# Mutational analysis of a minibinder against a cyanobacterial universal stress protein

The target is a universal stress protein from Cyanophyceae, possibly a single domain of it. Its site comprises a β-strand open to backbone pairing, with helices and loops on either side. The binder has 67 residues.

Target sequence: MSRFLVSLVRSDQSEAVFTQALAISRQNQARLMLFHCLPVEERLDYFGEVYSEEFIQNSRALQDRVAEQRQTHQEWLAHYSQRAADVGVAAEWDLKVGGAGYTIREYARHWEANLVVIGRRGHSGLKELILGSASNHLLHHAPCSVLIAQATLPTSA

Starting binder sequence: DWVERQMRRLRGRDMIIVAFPAGTSREFQRRILRSARDILRELAGGSPEVDPNADPTEERPYFVLYA

Co-folded model of the target and the binder:
């Protein structure tokens, strides 16, 4: 049974990417891994007497935000997984932290994906003519086939 | 770069891009390309075209499907 790794981001593209991946998996009797890569959080750690107590409070708020973000993403992925199951497609989900292109590539290798399905754009609204950095990385470096999905909303609804 | 030029050329069109590494079976390639064509047919309501141009500097083929 083929293994399709579906890279989803929380954006207006996620529904289109999922729908296309689901259609392809049904036609090819493949199972899905619904994958999201959380970006490495950039923090400016400032340790000093001036910000000692405020930094501790900010660190707790940041930790709470990270936990909420992770929970939200897990629920979001589980929702897509259930939708796949509802139409008879085996699906799992996973969530990793790291640089998107590299992390997806290594996950595809470890999971032995036959195909990676990924969206056309990252965050670029005005740069829609430029392929996202993760997608570009995968086209050149993935250990398996790569499909860059169409970003428009599906009409089948 | 070549992929980005195709994206600019086909601006405003529905598009799916597929890359196959060396050693990908012809059967798998055909099945995936068929699925991509079916998706574009459903989205566009017409007959999708396949650009057979691989990147002329490439070591792995790219296929651009559009409608």
């Amino acid at each position: 049974m083929s293994r399709f790794l579906v890279s989803l981001v929380r954006s207006d593209q996620s529904e289109a990417v999922f729908t296309q991946a689901l259609a392809i998996s049904r036609q090819n009797q493949a199972r899905l891994m619904l994958f999201h890569c959380l970006p490495v959080e950039e923090r400016l750690d400032y340790f000093g007497e001036v910000y000692s107590e405020e930094f501790i409070q900010n660190s707790r708020a940041l930790q709470d935000r990270v936990a909420e973000q992770r929970q939200t993403h897990q629920e979001w992925l589980a929702h897509y997984s259930q939708r796949a199951a509802d139409v008879g497609v085996a699906a799992e989900w996973d969530l990793k932290v790291g640089g998107a292109g590299y992390t997806i590539r290594e996950y595809a290798r470890h999971w032995e994906a036959n195909l990676v399905v990924i969206g056309r754009r990252g965050h670029s609204g005005l740069k829609e003519l430029i392929l996202g950095s993760a997608s570009n990385h995968l086209l050149h470096h993935a250990p398996c086939s790569v499909l860059i999905a169409q970003a428009t909303l599906p009409t089948s609804a | 770069d070549w992929v980005e030029r195709q994206m600019r050329r086909l601006r405003g069109r529905d598009m799916i891009i597929v890359a196959f590494p060396a050693g990908t079976s012809r059967e798998f390639q055909r099945r995936i390309l068929r699925s991509a064509r079916d998706i574009l047919r459903e989205l566009a309501g017409g007959s999708p075209e396949v650009d057979p141009n691989a990147d002329p500097t490439e070591e792995r083929p790219y296929f651009v499907l559009y409608a």

The binder's first strand pairs with target residues Val146 to Ile148. Its second helix lies along the target helix bearing Gln20, Ile24, Gln27 and Asn28, while its first helix and third strand reach the target near Leu129 and His140, respectively.

All structures and effects described here are computational predictions, assessed at the interface and not measured. Each variant is built on and compared with the incumbent, the best design so far. Mutations always refer to the binder.

## 1. I16M/F20Y/R60E

The variant I16M/F20Y/R60E ranks worse than the starting design. On the binder's first strand, Met16 and Tyr20 keep their predecessors' contacts with target Leu147 and Ser145. On the third strand, Arg60 lies against target His140 and hydrogen-bonds to the backbone of His140 and Ala142, whereas Glu60 has no lasting partner. A carboxylate cannot donate hydrogen bonds to backbone carbonyls, but the cost could equally come from the reshaped first-strand side chains.

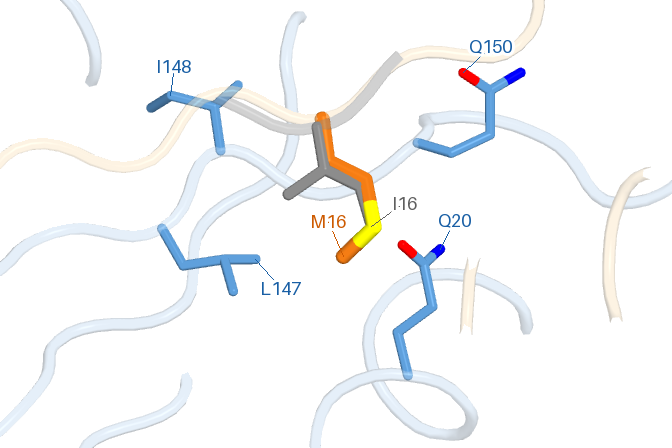
Binder I16M near target Gln20, Leu147, Ile148 and Gln150, with the old side chain gray, the new one orange and target residues blue. Only one of the repeated predictions is pictured each time, with dashes for its possible hydrogen bonds; a bond that most other predictions lack is treated as absent in the text.

## 2. M7P/D14K/R31N

With M7P/D14K/R31N, the modelled interaction is essentially unchanged. Proline in the first helix gives up methionine's contact with target Leu131. Binder Lys14 still meets target Gln150 but lacks aspartate's hydrogen bond, and the short Asn31 loses arginine's bonds to target Asn28. Binder Arg11 also leaves target Leu129, while binder Val3 and Gln6 pick up target Leu131 and Ile130, which may offset the losses.

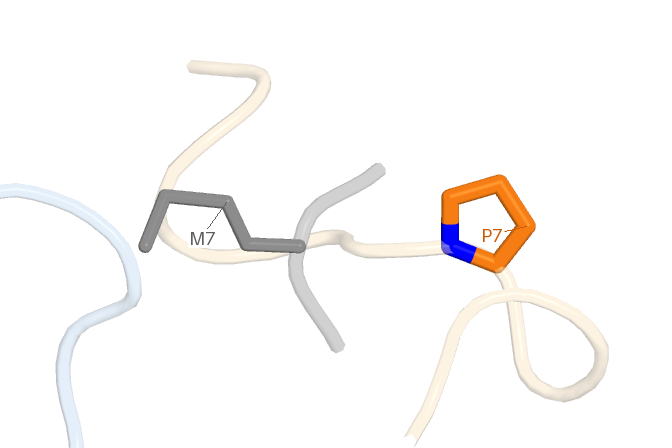
Binder M7P, with the old binder superimposed on the new pose and no target residue near enough to draw.

## 3. E4S/L43Y/Y62S

E4S/L43Y/Y62S ranks level with the incumbent. On the second helix, the larger Tyr43 retains target Gln150 and Pro154 and extends to Gln20. Binder Ser62 loses tyrosine's packing and hydrogen bonds around target Leu139 and His140, and binder Ser4 sheds only glancing contacts. Either gains and losses cancel, or these contacts matter little.

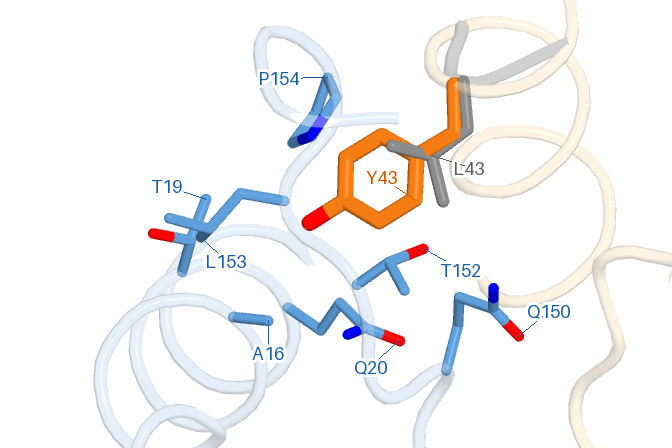
Binder L43Y among target residues including Gln20, Gln150, Leu153 and Pro154.

## 4. E58P

E58P makes no appreciable difference to the prediction. Neither glutamate nor proline at this loop position engages the target steadily, although binder Met7 gains a contact with target Leu129. The loop appears to accept both a stiffer backbone and the loss of a charge.

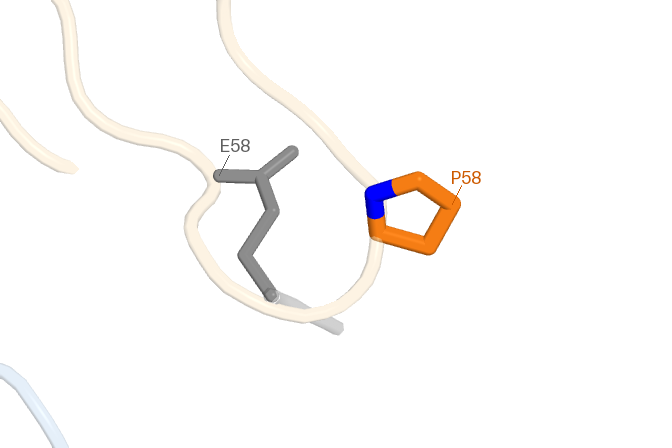
Binder E58P, with the old binder overlaid on the new pose and no target residue within drawing range.

## 5. P21Q

P21Q is expected neither to help nor to hurt. Pro21, on the binder's first strand, rests against target Cys144 and Ser145. Glutamine keeps the Cys144 contact and forms a backbone hydrogen bond to Ser145. Binder Phe20 meanwhile loses target Ser145 and binder Ile39 gains target Ala23, so contacts are redistributed without net benefit.

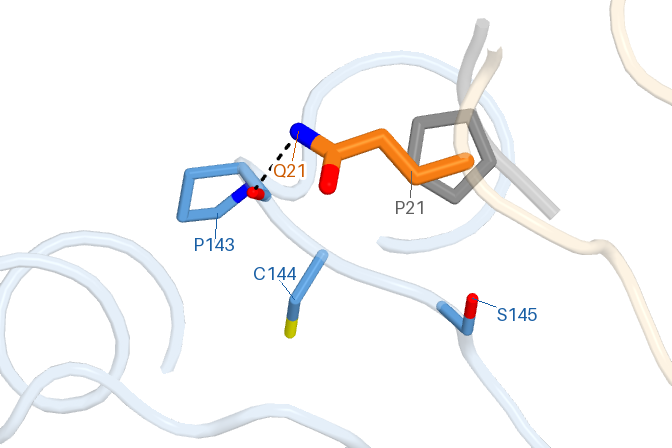
Binder P21Q beside target Pro143, Cys144 and Ser145.

## 6. R8L/R13K/R60L

The variant R8L/R13K/R60L ranks about the same as the incumbent. Binder Leu8 only brushes target Leu129, which arginine contacts more fully, and loop residue 13 stays marginal. Binder Leu60 loses the hydrogen bonds to the target backbone at His140 and Ala142 and merely grazes Leu139. Those bonds thus seem dispensable, and their loss alone is unlikely to explain variant 1.

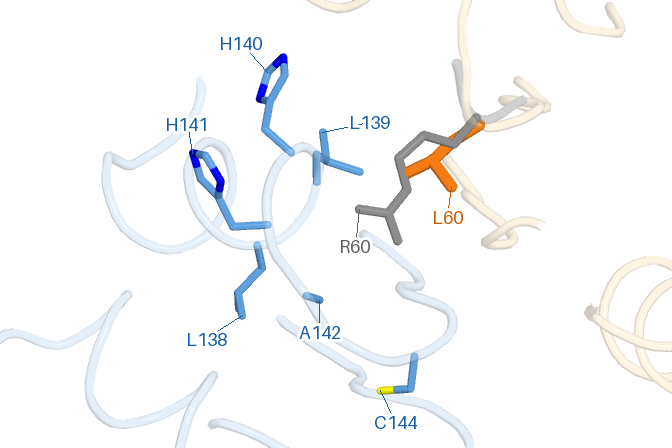
Binder R60L with target Leu138 through Ala142 and Cys144.

## 7. R11W/F20A/I39D

With R11W/F20A/I39D, the modelled interaction gets much weaker. Ile39 on the binder's second helix nestles against target Gln20 and Ile24, but aspartate keeps only Gln20. Binder Ala20 scarcely reaches target Ser145, and loop residue 11 switches from target Leu129 to Arg120. Target Gln150 also loses its hydrogen bond with binder Asp14 and its contact with binder Leu43. Placing a charge beside a hydrophobic side chain is a plausible cause, as is removing an aromatic ring from the pairing strand, but neither is isolated.

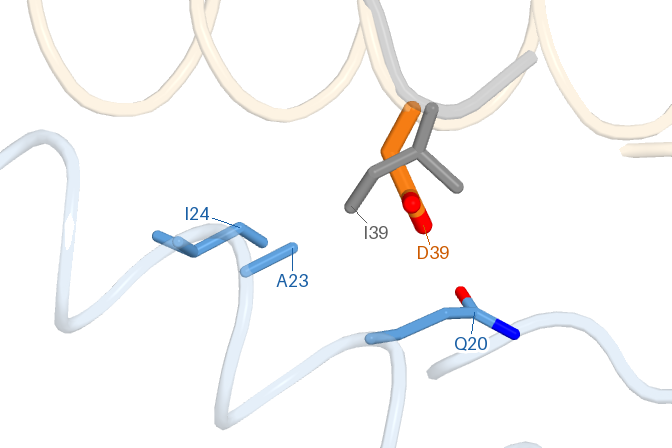
Binder I39D facing target Gln20, Ala23 and Ile24.

## 8. P21Y/L43H/R60A

P21Y/L43H/R60A comes out even in the prediction. Binder Tyr21 lies against target Pro143 and Cys144 and, as glutamine does, bonds through its backbone to Ser145. That serine again loses binder Phe20 but gains a hydrogen bond with binder Thr24. Binder His43 keeps target Pro154 without Gln150, and Ala60 makes no persistent contact, again suggesting that the arginine is replaceable.

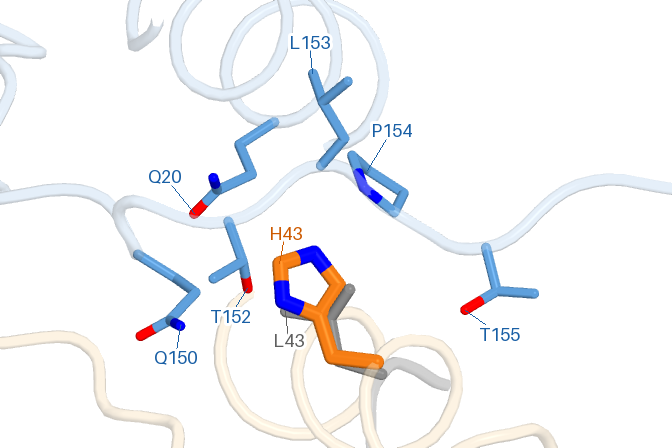
Binder L43H near target Gln20, Gln150 and Thr152 through Thr155.

## 9. E4R/D14L/F63Y

E4R/D14L/F63Y leaves the ranking about where it is. On the first strand, Leu14 stays against target Gln150 but cannot form aspartate's side-chain hydrogen bond. Binder Arg4 loses glutamate's faint contacts with target Leu129 to Leu131, and third-strand residue 63 has no steady partner in either form. The starting design remains the incumbent.

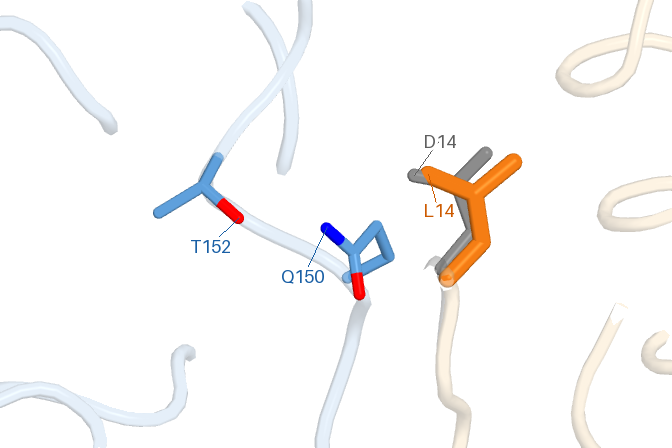
Binder D14L next to target Gln150 and Thr152.

## 10. D14L/D51E/N53D

D14L/D51E/N53D ranks better and becomes the incumbent, so all three mutations are carried forward. Binder Leu14 again keeps the packing with target Gln150 while losing the hydrogen bond. Residue 51 on the second strand and residue 53 in a loop make no stable target contact before or after. The contacts do not explain the gain, and because D14L also occurs in the neutral variant 9, it cannot take the credit alone.

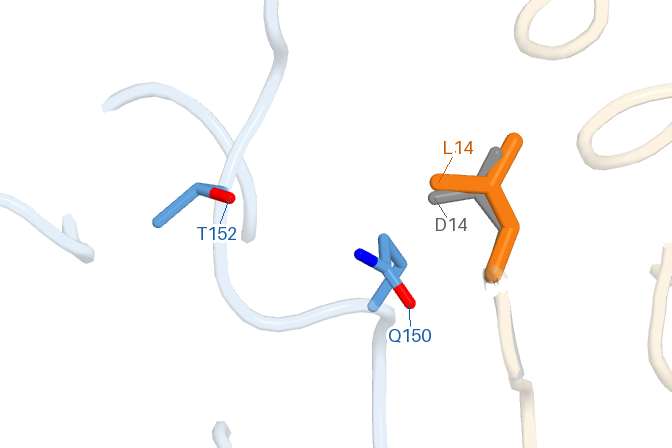
Binder D14L in this variant, with target Gln150 and Thr152.

## 11. D38E

D38E ranks on a par with the new incumbent. Asp38 on the binder's second helix hardly reaches target Gln27, whereas glutamate, longer by a methylene group, hydrogen-bonds to it. Such a bond may add little because both partners could otherwise bond to water.

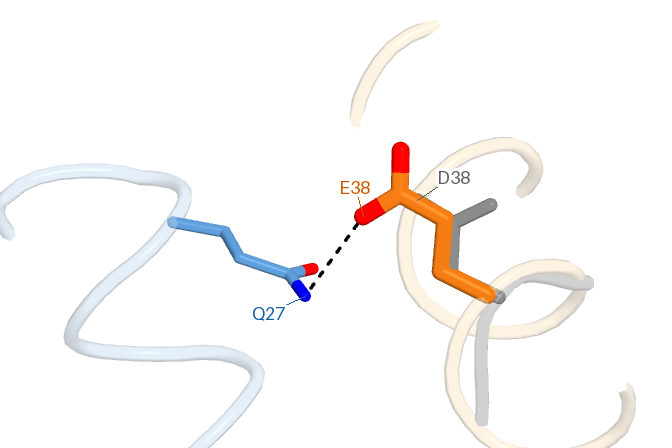
Binder D38E opposite target Gln27.

## 12. L14Q/M15S/S35Q

L14Q/M15S/S35Q is expected to be a weaker binder. Binder Gln14 still contacts target Gln150, and Ser15 keeps its backbone bond to that residue while adding bonds to target Arg120. On the second helix, Ser35 touches target Ile24 and hydrogen-bonds to Gln27 and Asn28; glutamine exchanges the Gln27 bond for packing. Binder Phe28 also loses target Asn114. A longer side chain may fit poorly between the helices, though either strand mutation could be responsible instead.

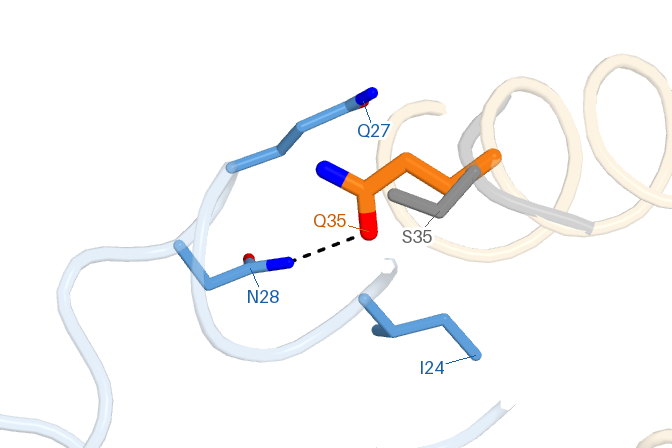
Binder S35Q against target Ile24, Gln27 and Asn28.

## 13. F20L

Under F20L, the modelled interaction holds steady. Leucine on the first strand only skims target Ser145, which phenylalanine contacts more fully. The ring therefore seems unnecessary when a sizeable hydrophobic side chain remains, although this does not establish that the alanine of variant 7 is harmless.

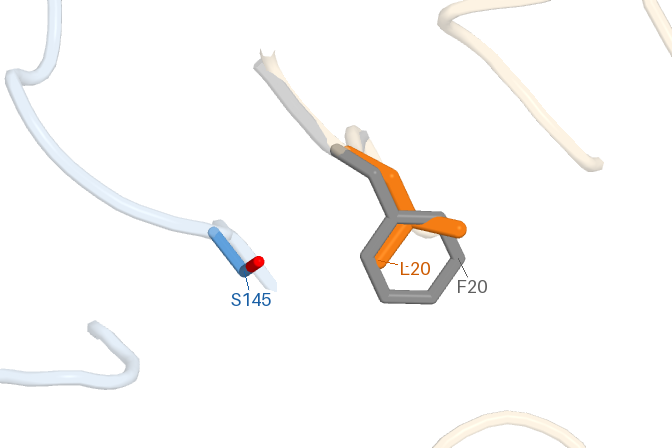
Binder F20L beside target Ser145.

## 14. A19Y

A19Y has little effect on the ranking. The backbone pairing with target Val146 persists, while side-chain packing moves from target Leu139 to Val146. Binder Met7 and Ile32 gain contacts with target Leu129 and Phe4, respectively. Strand pairing uses main-chain atoms, which may be why this position accepts side chains of such different size.

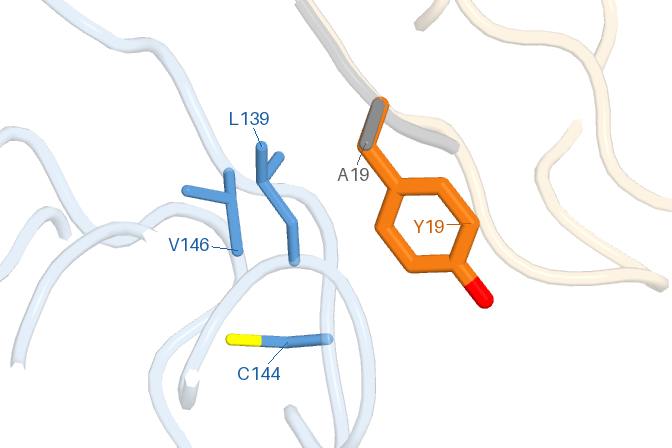
Binder A19Y with target Leu139, Cys144 and Val146.

## 15. L14E/F28L/A36I

L14E/F28L/A36I comes out far behind in the prediction. Phe28 on the binder's second helix sits against target Phe4 and Asn114, and leucine holds neither. New contacts do not compensate: binder Glu14 hydrogen-bonds to target Gln150, binder Ile36 reaches target Leu147, and binder Ile32 meets target Met1. Lost aromatic packing is a reasonable explanation, but crowding by the branched Ile36 or the charge on Glu14 may contribute.

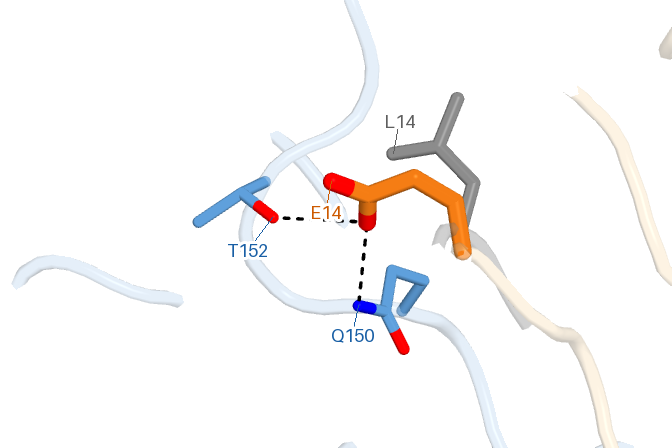
Binder L14E near target Gln150 and Thr152.

## 16. P61I

With P61I, the modelled interaction gets stronger, and the mutation joins the incumbent. Neither residue at this third-strand position contacts the target steadily. However, neighbouring Arg60 regains the bond to the target His140 backbone seen in the starting design and settles against His141, and binder Asp1 hydrogen-bonds to target His140. The benefit appears indirect: replacing proline with a β-branched residue suited to strands may position this part of the binder better.

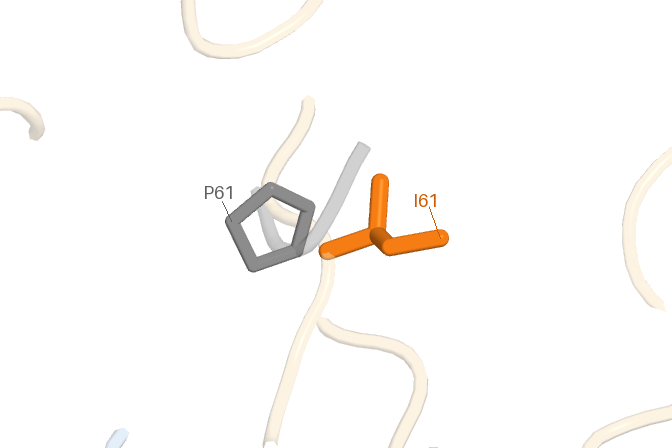
Binder P61I, with no target residue close enough to be shown.

## 17. M7P/I39L/L43R

M7P/I39L/L43R is expected to hurt considerably. Binder Pro7 loses methionine's contacts with target Ile130 and Leu131, binder Leu39 keeps target Gln20 and Ile24, and binder Arg43 trades target Gln150 for Pro154 while retaining Leu153. Binder Asp1 and Arg11 release target His140 and Leu129, although new contacts form elsewhere. Proline can disrupt a helix, yet M7P is tolerated in variant 2. The altered branching at position 39, the charge at position 43 or the combination in this background may therefore be responsible.

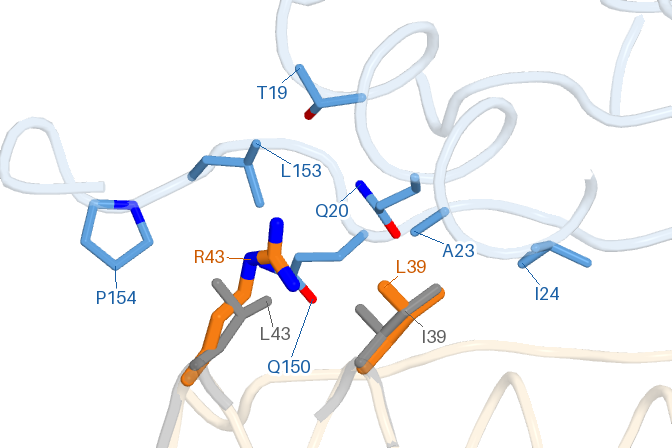
Binder L43R and I39L with target residues including Gln20, Ile24, Gln150, Leu153 and Pro154.

## 18. F28Y

F28Y roughly ties with the incumbent and is not retained. Tyrosine replaces phenylalanine's packing against target Phe4 and Asn114 with a hydrogen bond to the Asn114 backbone. The original packing is thus not indispensable, perhaps because tyrosine, unlike the leucine of variant 15, stays engaged with the target.

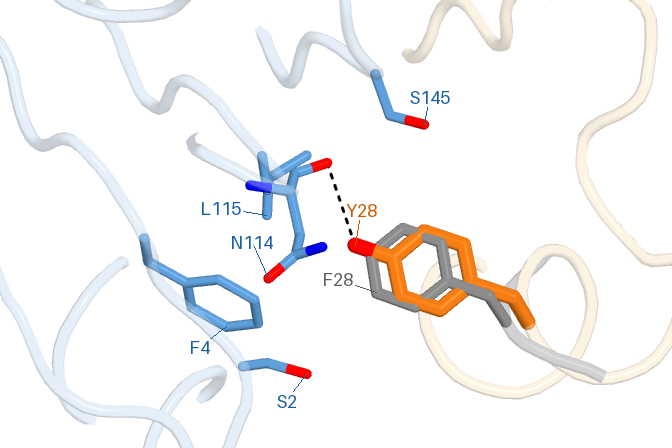
Binder F28Y surrounded by target Ser2, Phe4, Asn114, Leu115 and Ser145.

## The final design and what the target prefers

The best design is variant 16, which carries D14L/D51E/N53D/P61I and ranks far better than the start, with a confidently predicted interface.

Final binder sequence: DWVERQMRRLRGRLMIIVAFPAGTSREFQRRILRSARDILRELAGGSPEVEPDADPTEERIYFVLYA

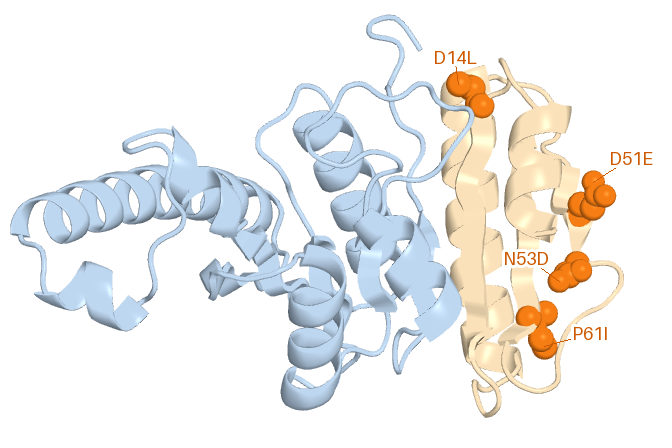
The whole final complex, with the target pale blue, the binder pale orange and side chains that differ from the start as orange spheres.

The predictions favor a binder strand that pairs through residues 17 and 19 with target Ile148 and Val146, while hydrophobic binder Ile16 and Val18 cover target Leu147. Alongside it, the favored helix offers an aromatic residue at position 28 near target Phe4 and Asn114, a small polar Ser35 toward target Gln27 and Asn28, Ile39 against target Ile24, and leucine or another largely uncharged side chain at position 43. These helix preferences are inferred mostly from combined mutations.

Binder positions 19, 21, 38 and 58 accept the substitutions tried, position 20 accepts leucine, and extra hydrogen bonds do not reliably improve the ranking. The only isolated gain comes from isoleucine in place of proline at position 61, so residues supporting the interface deserve attention too. The predictions most disfavor combinations that put a charge at binder position 39 or 43, or that shrink residue 28 while enlarging residue 36. Combinations that lengthen Ser35 or make residue 60 acidic also fall behind, though less sharply.